# Notebook: an 84-residue minibinder against a YlbF family regulator

The target was a YlbF family regulator from an unclassified member of the Bacillota; the sequence may be one domain of it.

Target sequence: MDDLQNQTVEFVEQIKKSDVYINFLQSKKNLALKPNLSAQFDEFRKSCFEIQLGHNYGYYNCYEQLVNLKNANDELLSHSLVKEFMEDEIKMTKLIWEIFNHLVEEIEFDVDFLE

Starting binder: MSIYERVLEAARNGDLDELDRLAEEVKRASLRNASRFLDAAEELLRSIENEDVKRKLFEAASTVRVRMSQNFKPFYVPVNLSVL

The predicted pose of the binder on its target:
Amino acid sequence: MDDLQNQTVEFVEQIKKSDVYINFLQSKKNLALKPNLSAQFDEFRKSCFEIQLGHNYGYYNCYEQLVNLKNANDELLSHSLVKEFMEDEIKMTKLIWEIFNHLVEEIEFDVDFLE
Amino acid sequence: MSIYERVLEAARNGDLDELDRLAEEVKRASLRNASRFLDAAEELLRSIENEDVKRKLFEAASTVRVRMSQNFKPFYVPVNLSVL
């Protein structure tokens, strides 16, 4: 088990060497240098999630609400630091889920009984 | 054929009734390969012109994004606004 834990640490170090992670960390740091802008984007991301959460409870118009929210925040979303972080965050999230998909597939961990 | 593959096929065919039927199944479908469904849905959304089909596919994707985010903390699945 200790050897497997060491291999896990080494695997994470390889993820950290990837362009996806390096770009994500850099754009995160760049946005953080402008705390008011970063806070505005945090509130925007929270609003996006809350709109989709309402849809999951039977709120049928999250598509239109998200279009409206996007349009209402055009200035924020046009800022280069926000655009770069938003794109890099999406890419980083996709990398994480690709790793999870691969792991679940290869070890044949069955979660179908839950759904 | 998985629930997710059926959603994507219904969207490609413009089958609004099937998309409505599948919306309820998506609320309970396995999250295995859910992220691959989101990737495919995003790509398909870029080419859909019918607004009713686009809305229904996007909303199915939103259901899955919320379910992934709520069930796999500390992870978060951002909506990709470029498809809107």

Both the structures and the changes in binding described here came from a computational model; nothing was measured at the bench.

In the starting model, the binder met the target with helix 3, helix 4 and its C-terminal loop. On helix 3, Ser35 sat against target Trp97 and hydrogen-bonded to target Asn101, Arg36 paired with target Glu105, and Asp39 and Glu42 paired with target Lys94. On helix 4, Lys54, Arg55, Phe58 and Glu59 surrounded target Tyr63, while Ser62, Arg65 and Val66 met target Gln52. The loop laid Phe72, Phe75, Val77, Pro78, Val79, Leu81 and Leu84 over a largely greasy surface. Each mutant below was compared with the baseline, meaning the best design so far.

## P74G and F75I

Both changes fell in the C-terminal loop. Pro74 had no steady target contact; Phe75 packed against target Ile96. The double mutant was predicted to improve binding, and both changes were carried forward. Gly74 still touched nothing steadily, but Ile75 reached target Ile96, Trp97 and Phe100, and neighboring Tyr76 and Val77 gained contacts with target Thr93. A compact aliphatic side chain probably suited this greasy patch, though the pair was not separated.

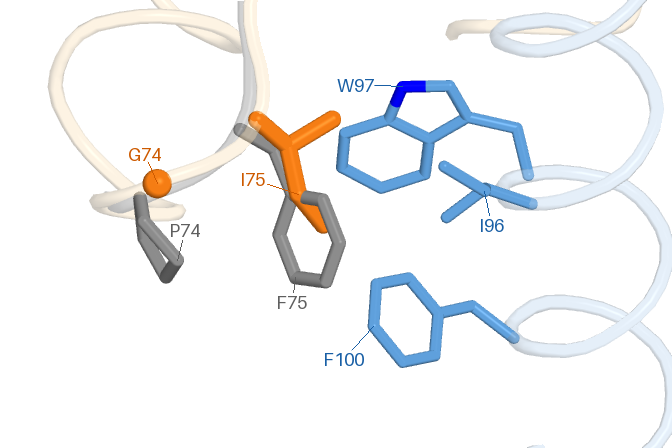
F75I and P74G near target Ile96, Trp97 and Phe100, with the old side chains gray, the new ones orange and the target's residues blue. Each close-up shows one of several predicted models, with close polar atoms joined by dashes; the discussion ignores those that don't recur across predictions.

## F72N and Y76P

Phe72 packed on target Trp97. Tyr76 lay against target Phe49 and Glu89, and its backbone hydrogen-bonded to target Thr93. This mutant was expected to reduce affinity, so the baseline stood. Asn72 stayed on Trp97, Pro76 made only slight contact with Thr93, and the unchanged Ile75 lost both Ile96 and Trp97. The likely cost was greasy contact around Trp97; which change caused it was unresolved.

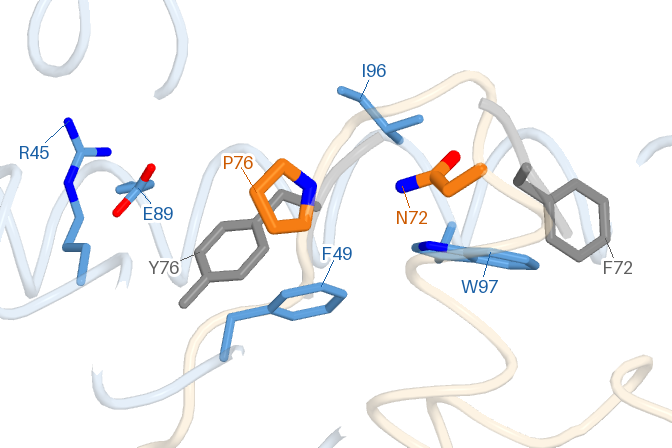
Y76P and F72N, with target Arg45, Phe49, Glu89, Ile96 and Trp97.

## N80R and L81E

Asn80 packed on target Ile90. Leu81 sat against target Phe44 and Leu77, with a backbone hydrogen bond to target Lys70. The calculation disfavored the pair, and neither change was kept. The model placed neither new side chain reliably, so contacts could not explain the result. One plausible reason is that charged groups were poorly suited to such greasy neighbors.

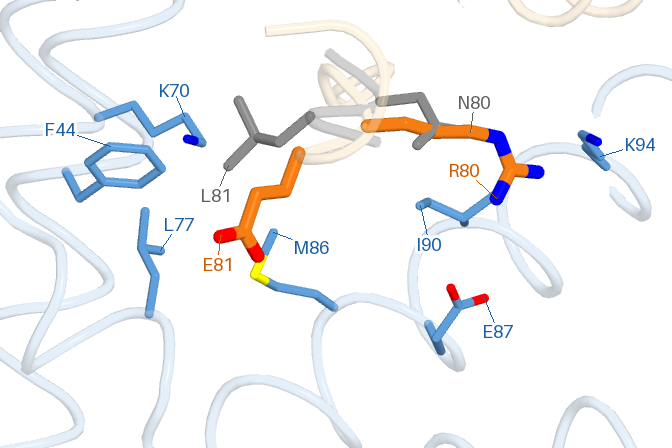
L81E and N80R, with target Phe44, Lys70, Leu77, Met86, Glu87, Ile90 and Lys94.

## R36Y and E51T

On helix 3, Arg36 packed on target Asn101 and formed a salt bridge with target Glu105. On helix 4, Glu51 packed on target Tyr63 and hydrogen-bonded to it. The mutant performed about as well as the baseline in silico, and the baseline was retained. Tyr36 kept Asn101 but, being uncharged, gave up the salt bridge; Thr51 had no steady contact. The binder's Thr63 also lost a hydrogen bond to target His55, while Leu81 gained packing on Lys70. Losses and gains may have roughly balanced.

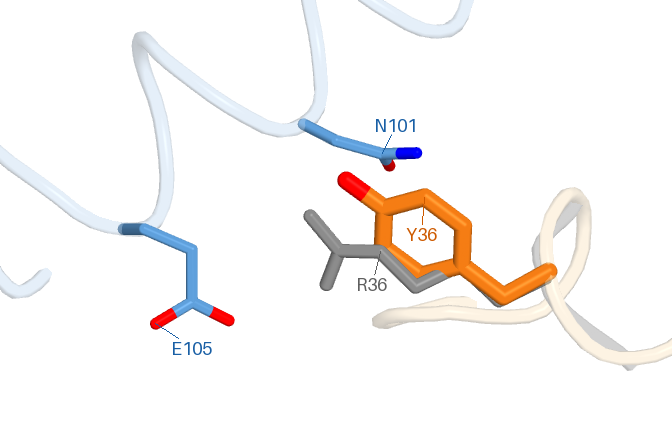
R36Y beside target Asn101 and Glu105.

## K54V and I75F

Lys54 packed on target Tyr63 from helix 4; Ile75 packed on target Ile96, Trp97 and Phe100 from the loop. The mutant underperformed in silico and was dropped. Val54 remained on Tyr63. Phe75 touched Thr93, Ile96 and Trp97 but no longer Phe100, and Asp39 lost its salt bridge with Lys94, even as Ser30 and Leu31 picked up contacts. The larger ring may have fitted less well than isoleucine, but K54V could have contributed.

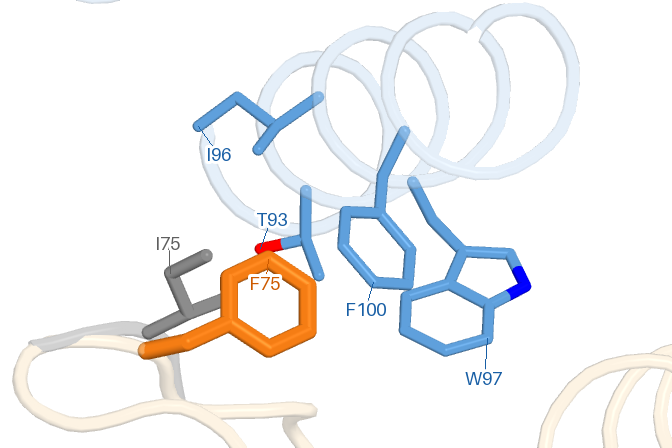
I75F with target Thr93, Ile96, Trp97 and Phe100.

## I3V and R55K

Ile3, on helix 1, had no steady target contact. Arg55, on helix 4, packed on target Tyr63 and Glu64 and formed a salt bridge with Glu64. The calculation showed essentially no difference, and the baseline went forward unchanged. Val3 still made no steady contact, and Lys55 reproduced every listed contact of the arginine. Both side chains are positively charged, which probably explains why the exchange was tolerated.

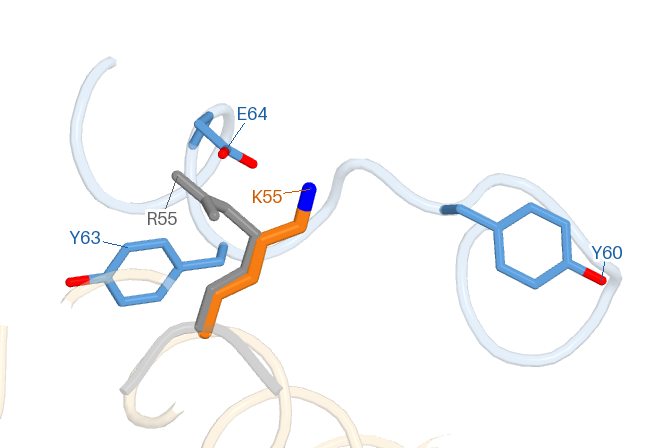
R55K with target Tyr60, Tyr63 and Glu64.

## S30I and L81Y

Ser30 only grazed target Val111 and Glu115. Leu81 packed on target Phe44 and Leu77 and held its backbone hydrogen bond to Lys70. Together the changes were expected to reduce affinity sharply, and both were discarded. Neither new side chain had a dependable position in the model, leaving the cause open. Tyrosine is bulkier and more polar than leucine, which may have suited the greasy site at position 81 poorly.

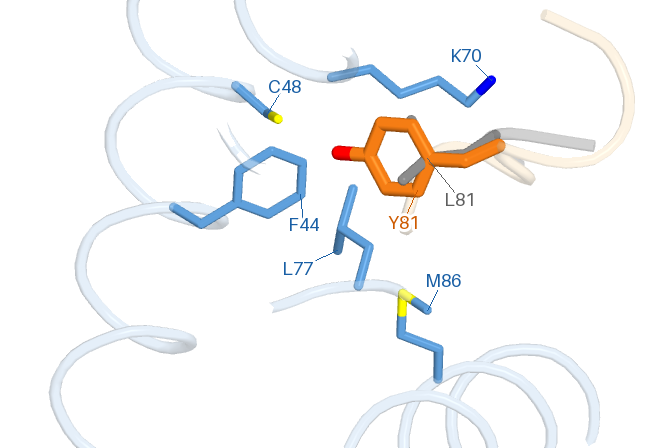
L81Y with target Phe44, Cys48, Lys70, Leu77 and Met86.

## S35Q and F58K

Ser35 packed on target Trp97 and hydrogen-bonded to target Asn101. Phe58 packed on target Tyr63 and Leu66. The calculation strongly disfavored this mutant, so both original residues stayed. The model could not settle either replacement. Exchanging an aromatic ring for a charged lysine beside Leu66 was a likely penalty, but the larger side chain at position 35 was tested at the same time.

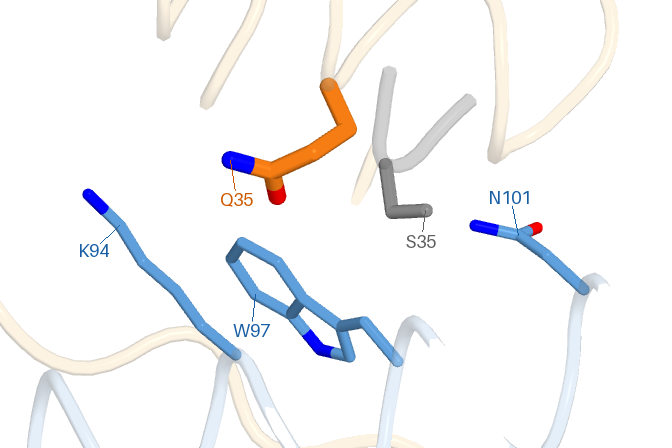
S35Q with target Lys94, Trp97 and Asn101.

## S69Q and V79L

Ser69, at the end of helix 4, packed on target Phe49; Val79, in the loop, packed on target Cys48. This mutant far outperformed the baseline in silico, and both changes were carried forward. Gln69 stayed on Phe49, while Leu79 packed on target Leu66. The prediction improved even though Asp39 lost its salt bridge with Lys94, Glu51 its packing on Tyr63 and Ile75 its contact with Phe100. The longer aliphatic side chain at position 79 may have helped by meeting another greasy residue; S69Q's share was unknown.

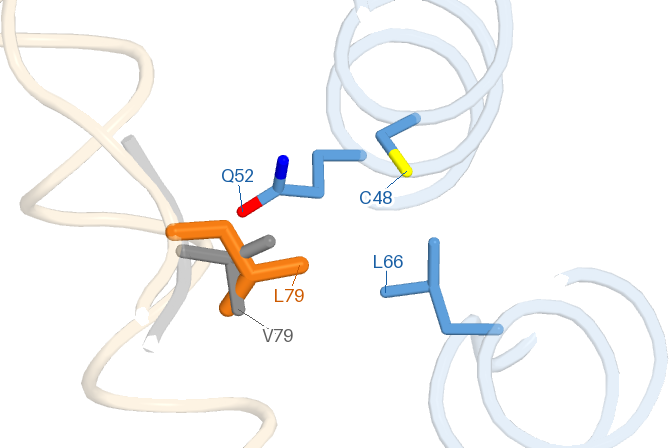
V79L with target Cys48, Gln52 and Leu66.

## I75Q and L81V

Ile75 packed on target Ile96 and Trp97. Leu81 packed on target Phe44, Lys70 and Leu77, with its backbone bonded to Lys70. The mutant was predicted to impair binding severely and was rejected. Gln75 had no steady contact. Val81 kept Phe44 and the backbone bond and touched Met86. Farther away, Ser35 and Arg36 lost Asn101, and Glu59 lost a hydrogen bond to the backbone of Cys62. Polar glutamine was probably a poor match for the greasy patch at position 75, but the pair could not assign blame.

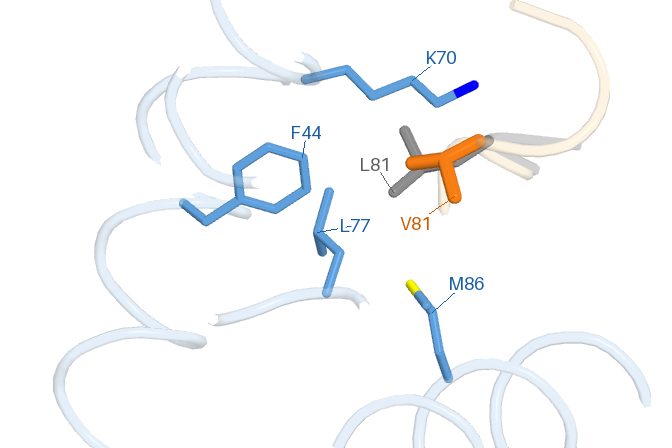
L81V with target Phe44, Lys70, Leu77 and Met86.

## S35I and Q70E

Ser35 packed on target Trp97 and hydrogen-bonded to target Asn101; Gln70 brushed target Leu53 and Tyr57. Affinity was expected to fall by a large margin, and the baseline held. Ile35 kept Trp97 but lost the bond to Asn101, which its hydrocarbon side chain cannot make. Glu70 still made only light contact. Asp39 regained its salt bridge with Lys94 but also came near the like-charged Glu98. The missing hydrogen bond may explain part of the drop.

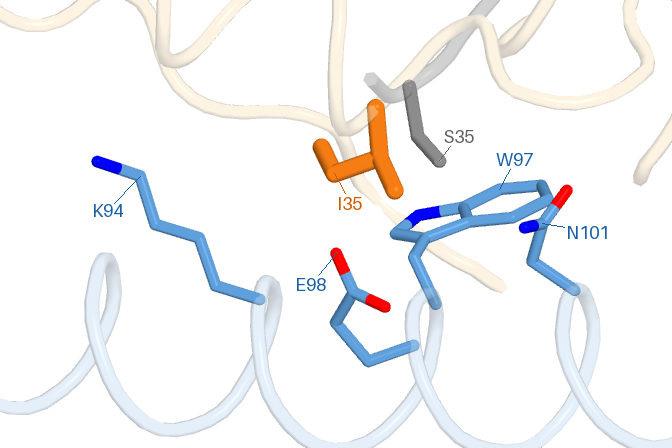
S35I with target Lys94, Trp97, Glu98 and Asn101.

## F58I and L84F

Phe58 packed on target Cys62, Tyr63 and Leu66. Leu84, at the binder's C-terminus, packed on target Tyr63, Leu66, Val67 and Lys70. In silico the mutant fell far short of the baseline, and neither change survived. No trustworthy placement emerged for either side chain. All four residues involved are greasy, so polarity was not the obvious problem; a mismatch in size or shape was possible.

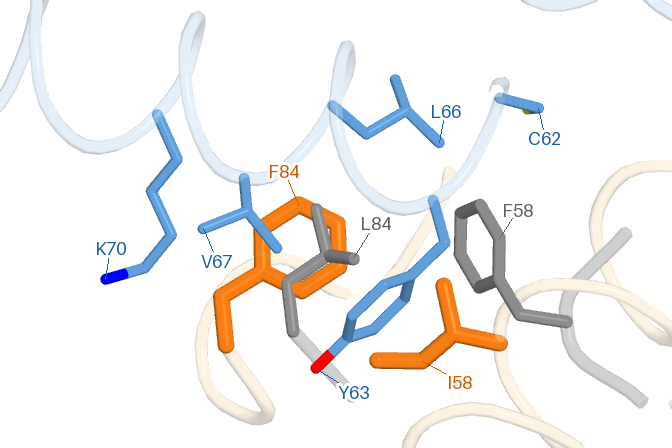
L84F and F58I with target Cys62, Tyr63, Leu66, Val67 and Lys70.

## V66W and F72I

Val66 packed on target Phe49, Gln52, Leu53 and Asn56; Phe72 packed on target Trp97 and Phe100. The calculation put this mutant far below the baseline, which stayed in place. Trp66 and Ile72 kept all those partners, so local contacts did not explain the drop. Elsewhere, Ser35 lost Trp97 and Asn101 and Arg36 lost Asn101, despite new salt bridges from Arg32 and Asp39. Tryptophan's much greater bulk may have disturbed the fit.

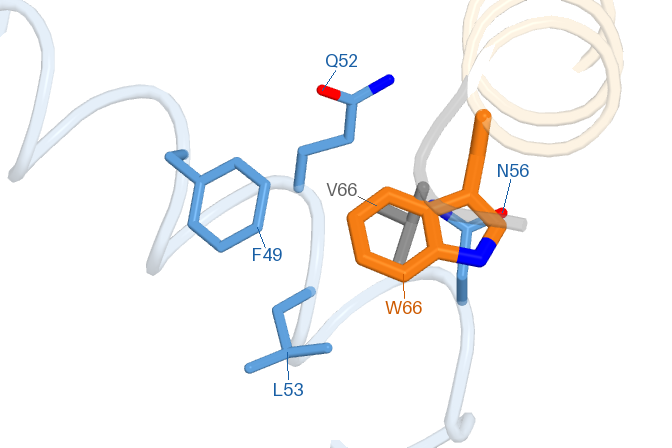
V66W with target Phe49, Gln52, Leu53 and Asn56.

## K54S and N80M

Lys54 packed on target Tyr63, and Asn80 on target Ile90. Binding was predicted to weaken greatly, and both changes were abandoned. Neither new side chain could be positioned with confidence, so the contacts gave no explanation. Serine is much shorter than lysine and may have offered Tyr63 less surface, but N80M was not tested separately.

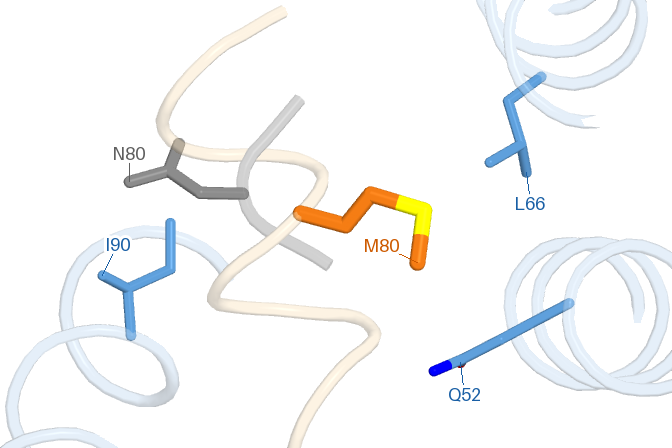
N80M with target Gln52, Leu66 and Ile90.

## S62L and R67H

Ser62 packed on target Gln52, and Arg67 lightly touched target Asn56. The mutant was expected to reduce affinity and was not adopted. Leu62 actually touched more of the target, meeting Gln52, His55 and Leu66, while His67 changed little. Meanwhile Ser30 lost Glu115, Lys54 lost Tyr63 and Phe58 lost Cys62. Leucine's inability to hydrogen-bond through its side chain may have counted against it beside polar Gln52.

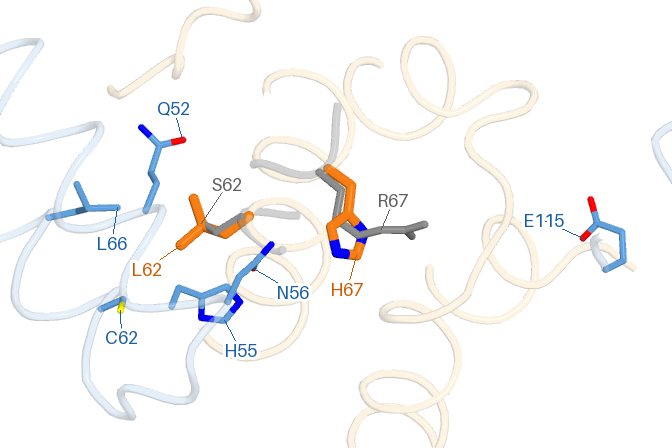
S62L and R67H with target Gln52, His55, Asn56, Cys62, Leu66 and Glu115.

## R36E and E59G

Arg36 packed on target Asn101 and paired with target Glu105. Glu59 packed on target His55, Asn61 and Tyr63; its side chain hydrogen-bonded to the backbone of Cys62 and Tyr63, and its own backbone to His55. The mutant was strongly disfavored by the calculation, and the baseline remained. Glu36 had no steady contact, and Gly59 kept only the backbone bond to His55. Reversed charge near Glu105 and the missing side chain at position 59 were both plausible causes.

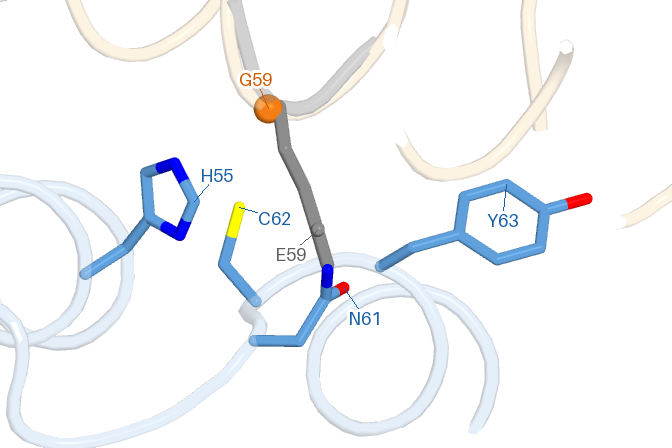
E59G with target His55, Asn61, Cys62 and Tyr63.

## Y76P and L81V

Both changes had been tried before with other partners. Tyr76 now packed on target Glu89; Leu81 packed on target Phe44, Lys70 and Leu77, with its backbone bond to Lys70. This time the mutant was predicted to improve binding, and both changes were kept. Pro76 packed on Thr93 and made a backbone hydrogen bond to Trp97. Val81 retained Phe44 and the bond to Lys70, while Arg36 gained a salt bridge with Glu98. The new contacts at position 76 may have helped, but the separate contributions were unresolved.

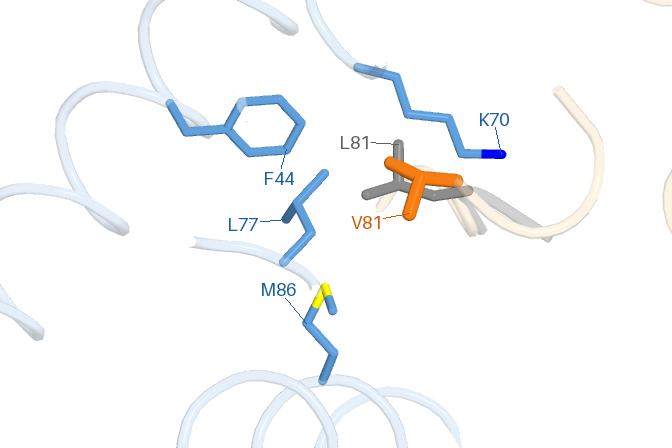
L81V with target Phe44, Lys70, Leu77 and Met86.

## The final design

This last mutant was the best design overall, predicted to bind far better than the start. It carried P74G, F75I, S69Q, Y76P, V79L and L81V.

Final binder: MSIYERVLEAARNGDLDELDRLAEEVKRASLRNASRFLDAAEELLRSIENEDVKRKLFEAASTVRVRMQQNFKGIPVPLNVSVL

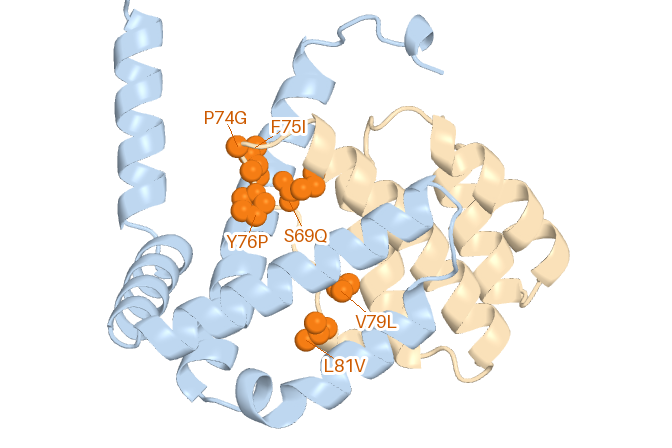
The whole final complex, with the target pale blue, the binder pale orange and the side chains that differ from the start shown as orange spheres.

## What this target wants from a binder

The predictions favored a greasy C-terminal loop. Position 75 looked best as isoleucine over target Ile96 and Trp97: the mutants carrying phenylalanine or glutamine there fell behind, though each held a second change. Leucine at 79, near Cys48 and Leu66, came with the largest gain, shared with S69Q. Position 81 appeared to want a medium aliphatic side chain against Phe44. Valine failed beside I75Q but succeeded beside Y76P, while the mutants with glutamate or tyrosine lost ground. Proline at 76 likewise depended on its setting.

On helix 4, phenylalanine at 58 was the safest choice near Tyr63 and Leu66, and glutamate at 59 offered hydrogen bonds to the target's backbone. A positive charge at 55 suited Glu64, with lysine apparently as good as arginine. Small residues, serine at 62 and valine at 66, looked preferable to bulkier ones.

On helix 3, serine at 35 could both pack on Trp97 and hydrogen-bond to Asn101; both mutants that replaced it fell far behind. At 36, arginine suited the acidic Glu98 and Glu105. Tyrosine was tolerated there, whereas glutamate appeared in a heavily penalized pair.

The predictions therefore advise against placing charge or extra polarity in the greasy loop contacts, adding bulk where small residues already fit, and putting negative charge near Glu105. Because almost every change was tested in a pair, these are preferences to test singly, not settled rules.